The target is RNA polymerase sigma factor SigZ from Cesiribacter andamanensis.

Target sequence: MPPEQRLAVCLAEMLQLLPEGDRLPLQWADLEGLPQEEVARRLNMSLSGAKSRIQRARIKLRQQLEECCTVALDSGGKITDYYPKKGC

Starting nanobody, numbered sequentially along the chain: QVKLQESGGGLVQPGESLTLSCAVSVRDYIIVPTGWYRQAPGKQREMVASIDLFGDTYYLDSVKGRFTVSRDNTKNTVKLQMNSLKPEDTAIYYCNARVFEGFTFERYWGQGTQVTVSS

Structure prediction before any mutation:
Amino acid sequence: MPPEQRLAVCLAEMLQLLPEGDRLPLQWADLEGLPQEEVARRLNMSLSGAKSRIQRARIKLRQQLEECCTVALDSGGKITDYYPKKGC
Amino acid sequence: QVKLQESGGGLVQPGESLTLSCAVSVRDYIIVPTGWYRQAPGKQREMVASIDLFGDTYYLDSVKGRFTVSRDNTKNTVKLQMNSLKPEDTAIYYCNARVFEGFTFERYWGQGTQVTVSS
């Protein structure tokens, strides 16, 4: 499987493990590319509140990926592969 | 290092079509969420069309049915097909990528390409 497909599978699995309150802001901001003002509107909160929610969600996604996915790097620091870890 | 280069802008008549292309140079050729944004003079930049890393597409309501975003993962190129162009589509069009690195999405922007639809 090409590395970009393994990343998509790993991200899809980790995104589904997040609570909806974290997953939706990430989906809208980072995957769909909606402006943070629109994310704030969808969440019915202030812009600063939406920015904070997105940031916390990014931290949770990072933690989930660090726990449950292994990334392979080449000598230049380029990500070359992504693997789900066992037990997730 | 990420580089984005837009091309394909120009001057067209109402009702005509135009295809924008964004060359996305990503170090490891990974698939990235990529979108097209536009900014008309005196207005805020708005998301026009986007394609995520899963291949799902999203559109500004005013362009649905007229614009189509697509991606060629083998060439790291994202295209915006713009049909039935209207004077209100006149803007600088920017390519944006969200590159997943360091376990977060980092945003990158191109320099923009002008699309002008004559009135």

All structures and binding effects described here come from computation, not from experiment.

The first variant carries S50->A in the binder's CDR2. The starting design, which serves as the baseline, cannot be placed reliably on the target, so S50 has no assignable contacts. Predicted binding is weaker. The variant's position is just as uncertain, leaving no structural explanation for the cost of removing the hydroxyl.

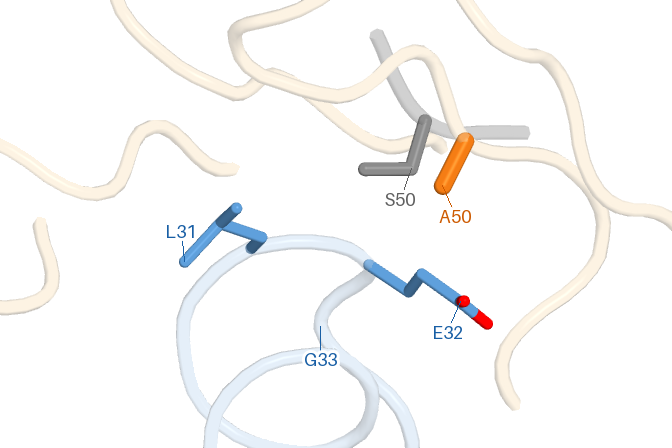
S50->A near target L31, E32 and G33, with the old side chain in gray, the new one in orange and target residues in blue. Throughout, dashed lines are the polar contacts of just the one model drawn; a bond that most other predictions lack is treated as absent in the text.

R27->G, D28->N and P33->E change the charges and backbone flexibility of CDR1, where the original residues likewise have no known partners. Together they are predicted to impair binding. No dependable binding geometry emerges, and the three effects cannot be separated.

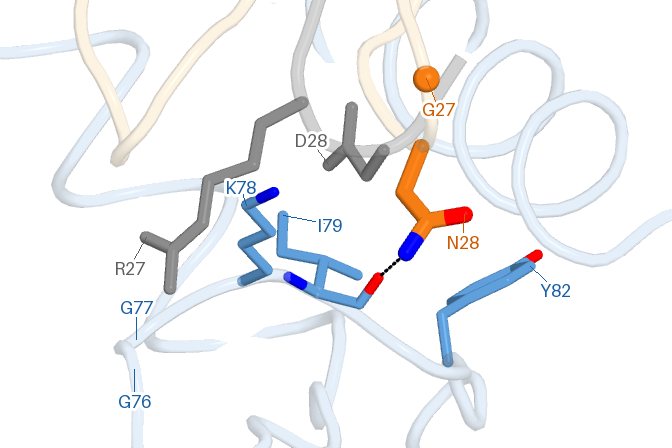
R27->G and D28->N beside target G76 to I79 and Y82.

T34->M replaces a small, branched CDR1 residue, again without assignable contacts, with a longer hydrophobic one. Predicted binding is stronger, and this variant becomes the baseline. The nanobody now settles into a defined position, although M34 makes no consistent contact with the target. The benefit is presumably indirect, perhaps through support of the binding loops.

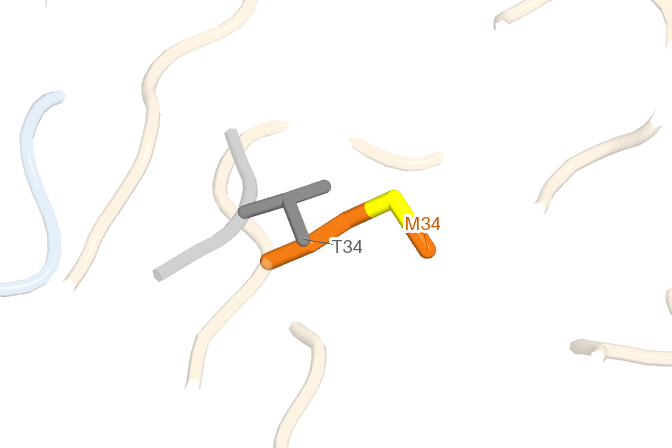
T34->M, with no target residue close enough to be drawn.

In CDR3, G102->W is paired with F105->N. Binder G102 only grazes target R62, whereas F105 rests against target L11, D30, L31 and L61. The pair is predicted to impair binding severely, and the defined placement is lost. Asparagine is a poor chemical match for a leucine-rich surface, and tryptophan may not fit where glycine sits, so either could be responsible.

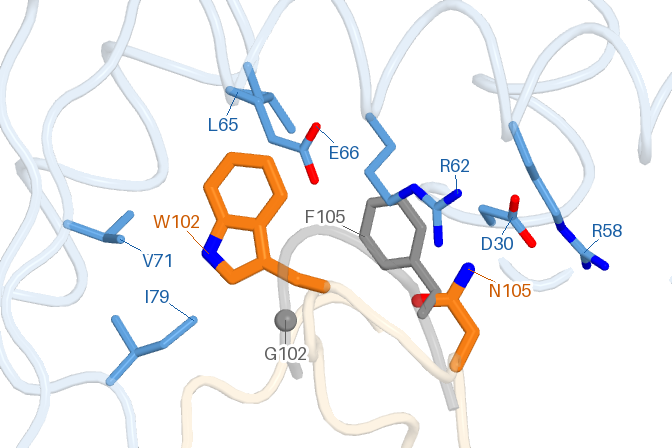
G102->W and F105->N with target D30, R58, R62, L65, E66, V71 and I79.

The next variant combines S50->Y with F105->S. In the baseline, binder S50 hydrogen-bonds to the backbone of target E32, and F105 covers the leucine patch just described. Predicted binding is much weaker, with no reliable docking. Tyrosine may be too large for the close approach to the backbone, while serine would leave the leucines uncovered.

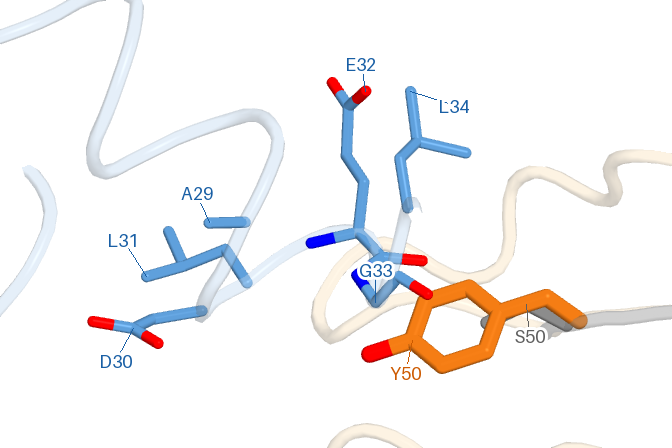
S50->Y overlaid on the baseline's pose, near target A29 to L34.

D52->H alters a CDR2 residue that makes only glancing contact with target L31 and E32. This single substitution greatly weakens predicted binding and leaves the nanobody's position unresolved. Such light contacts do not explain so large a loss, though there may be little room here for a ring.

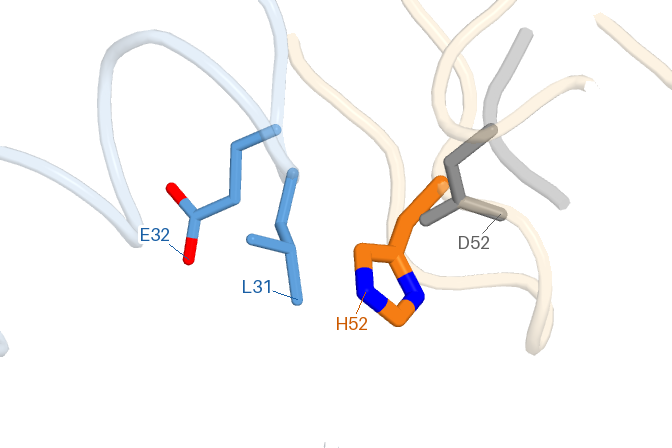
D52->H beside target L31 and E32.

I30->H and R98->D are tested together. Binder I30 lies against target P3, E4, L7 and Y82, and binder R98 forms a salt bridge with target D30 while sitting near the like-charged target R58. Predicted binding falls sharply, and the complex is no longer well defined. Aspartate at 98 would turn the attraction to D30 into repulsion, and histidine would bring polarity to a largely hydrophobic contact. Both may contribute.

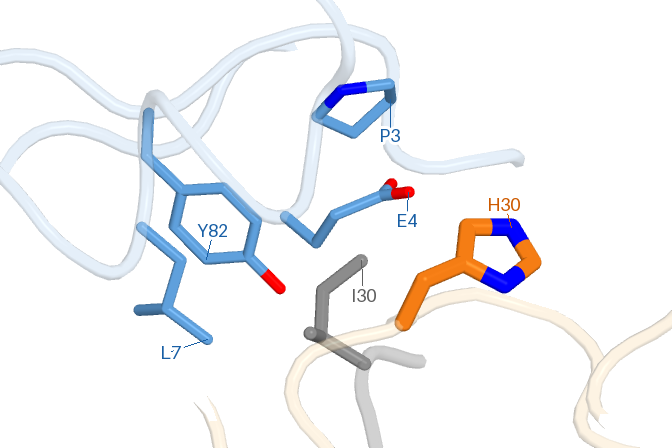
I30->H overlaid on the baseline's pose, with target P3, E4, L7 and Y82.

F103->L and F105->L exchange two CDR3 rings for smaller aliphatic side chains. Binder F103 contacts target L65, E66, C69 and V71, and F105 contacts target L11, D30, L31 and L61. The exchange is predicted to impair binding, and the variant has no dependable placement. Since leucine is also hydrophobic, the size or flat shape of phenylalanine probably matters at one or both sites.

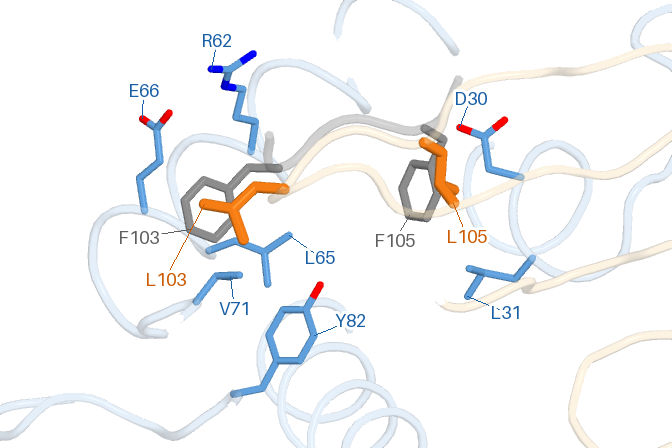
F103->L and F105->L with target D30, L31, R62, L65, E66, V71 and Y82.

Y29->W and F105->W enlarge two aromatic residues. Binder Y29 has no persistent partner on the target, while F105 occupies the leucine patch. Predicted binding is weaker, and the new contacts cannot be assigned with confidence. Tryptophan may be too bulky for the site around F105, although an effect of W29 on CDR1 cannot be excluded.

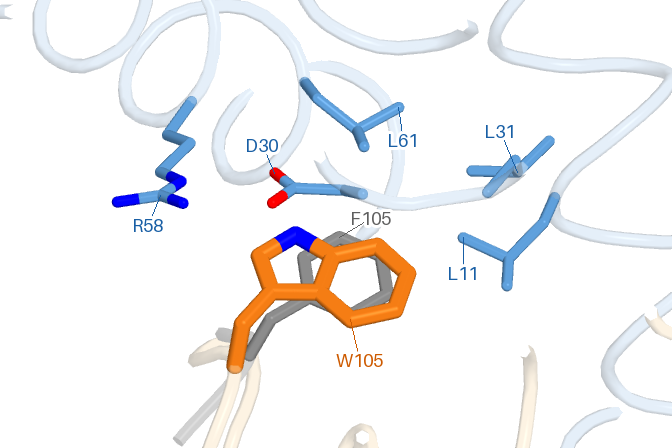
F105->W among target L11, D30, L31, R58 and L61.

Another CDR3 variant joins F100->R to F103->L. Binder F100 sits against target L7, L65 and Y82, and shares L65 with F103. The result is far weaker predicted binding, without a settled position on the target. A likely reason is that arginine puts a charge into a hydrophobic cluster just as the neighboring ring is removed.

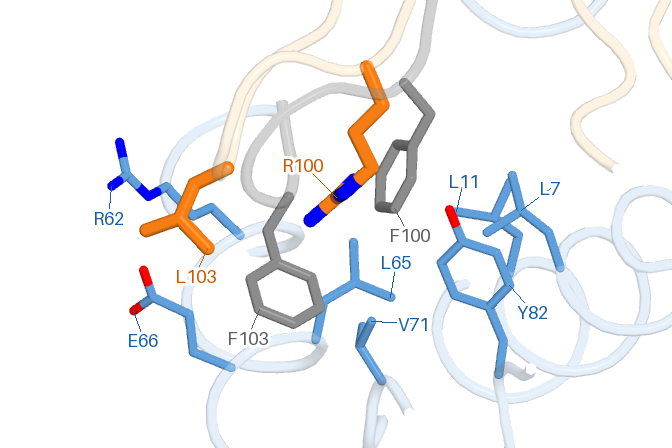
F100->R and F103->L overlaid on the baseline's pose, with target L7, L11, R62, L65, E66, V71 and Y82.

P33->A and D52->G trim residues facing the same stretch of the target. Binder P33 contacts target D30, L31 and G33, and D52 brushes target L31 and E32. The pair is predicted to improve binding and joins T34->M in the baseline. A33 now lies against target E32, while G52 keeps the light contacts of its predecessor. Binder I30 trades target Y82 for A8, binder L53 leaves target E4 and A8, and binder D56 meets target E32 despite their like charges. Smaller side chains may let the loops reseat here, which would also fit the loss seen with histidine at 52, but neither substitution is tested alone.

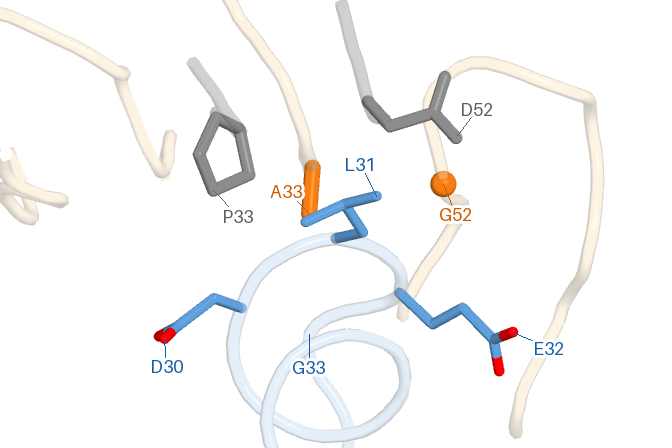
P33->A and D52->G beside target D30 to G33.

D28->F and Y29->M change adjacent CDR1 positions. Binder D28 forms a salt bridge with target K78, and Y29 now just reaches target E4. Predicted binding is much stronger, and both substitutions are carried forward. F28 nestles against target P3, I79 and T80, and its backbone hydrogen-bonds to target E4 and Y82. M29 only skims target E4 and L7. The new packing and hydrogen bonds plausibly outweigh the lost salt bridge, although the gain belongs to the pair.

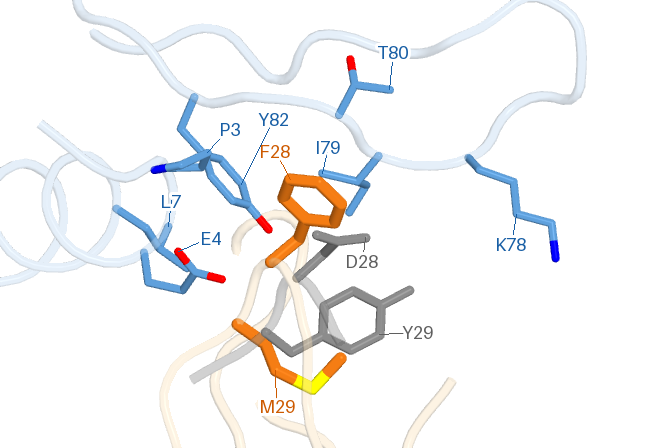
D28->F and Y29->M with target P3, E4, L7, K78, I79, T80 and Y82.

V32->P, I51->T and L53->E follow. Binder V32 rests on target L31, while I51 and L53 lightly touch target E32 and L31, respectively. The combination is predicted to improve binding and becomes the baseline. Each new residue keeps its predecessor's contact, and binder S50 gains packing against target G33. These small differences say little about the cause, though proline may stiffen CDR1 and the polar replacements may suit partly exposed positions.

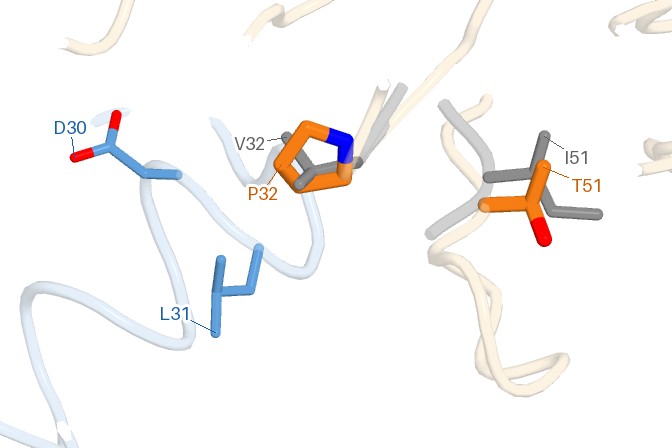
V32->P and I51->T near target D30 and L31.

M29->V, Y58->K and F100->I span all three binding loops. Binder M29 skims target E4 and L7, Y58 lies across target L34, P35 and E38, and F100 contacts target L7, L11 and L65. Together they are predicted to impair binding markedly. V29 still grazes E4, but K58 retains only L34 and I100 only L11. Binder S50 also loses its packing and hydrogen bond with target G33, and binder D56 parts from target E32. New contacts from binder I30, F103 and F105 apparently cannot make up for the surface that the two rings covered.

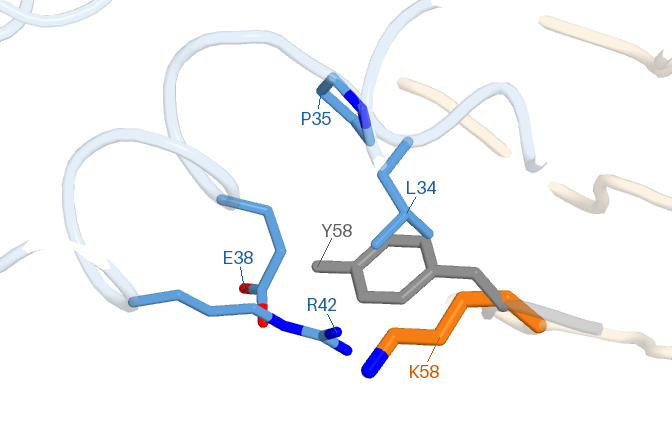
Y58->K with target L34, P35, E38 and R42.

The variant with P32->L, D56->F and F100->H also touches each loop. Binder P32 contacts target L31, D56 lies against the like-charged target E32, and F100 sits on target L7, L11 and L65. Predicted binding is essentially unchanged, so the baseline stays. L32 and F56 keep the same partners, and H100 holds L7 and L11 but not L65. Binder I30, F103 and F105 gain contacts, while S50 and E101 lose some. Histidine may preserve enough of the flat shape of phenylalanine, or relief of the repulsion at 56 may mask a cost.

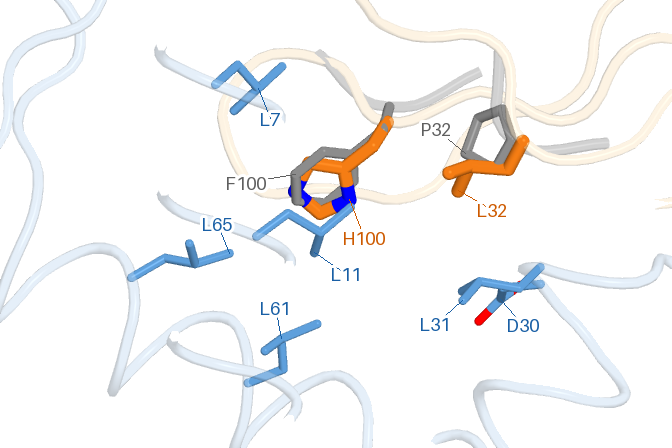
P32->L and F100->H with target L7, L11, D30, L31, L61 and L65.

F100->V and F105->L shrink two CDR3 side chains. Binder F100 contacts target L7, L11 and L65, and F105 now contacts target L26, D30, L31 and L61. Predicted binding is far weaker. V100 reaches only L7, and L105 only D30. Binder F28 loses its backbone hydrogen bond to target E4, and binder R98 and E101 leave target G33 and I79, although binder I30 and F103 pick up target L7 and T70. The smaller side chains probably underfill the hydrophobic surface and disturb the surrounding fit.

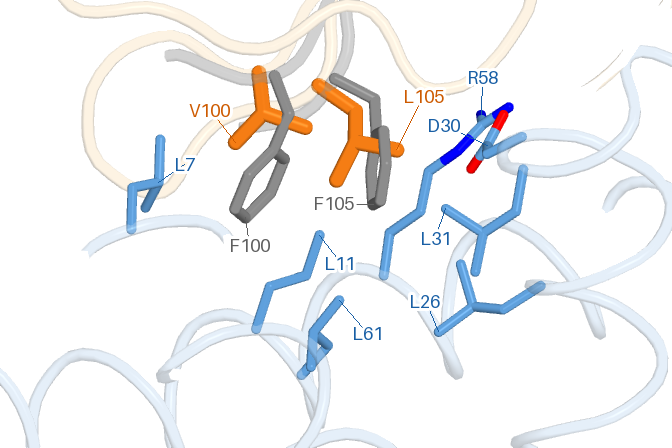
F100->V and F105->L with target L7, L11, L26, D30, L31, R58 and L61.

The best design overall carries D28->F, Y29->M, V32->P, P33->A, T34->M, I51->T, D52->G and L53->E. It has a confidently modelled interface and much stronger predicted binding than the starting nanobody.

Final sequence: QVKLQESGGGLVQPGESLTLSCAVSVRFMIIPAMGWYRQAPGKQREMVASTGEFGDTYYLDSVKGRFTVSRDNTKNTVKLQMNSLKPEDTAIYYCNARVFEGFTFERYWGQGTQVTVSS

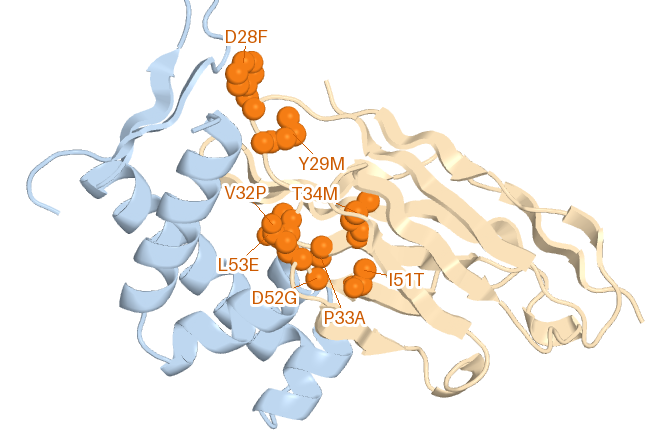
The whole final complex, with the target in pale blue, the binder in pale orange and side chains that differ from the start as orange spheres.

The predictions favor a binder that covers the hydrophobic face of SigZ's helices with aromatic rings. Binder F100 lies on target L7, L11 and L65, F103 on target L7, L65, E66, C69, V71 and Y82, and F105 on target L26, D30, L31 and L61. Every variant replacing F103 or F105 fares worse, and histidine is the only replacement at 100 that appears tolerated, though all these substitutions come with others. Binder F28 extends the hydrophobic coverage to target P3, I79 and T80.

Around target A29 to P35, the models favor polar anchors and compact neighbors. Binder R98 pairs with target D30 and hydrogen-bonds to the backbone of target A29, and binder S50 hydrogen-bonds to the backbone of target E32 and G33. Small residues at binder positions 33 and 52 suit this stretch, while binder Y58 and framework M47 cover target L34 and P35. Methionine at binder position 34 helps without steady contact. The predictions argue against histidine at 52 and, less directly, against bulk at 50 or 102, an acid at 98, histidine at 30, lysine at 58, and smaller aliphatic, strongly polar or oversized replacements for the CDR3 phenylalanines.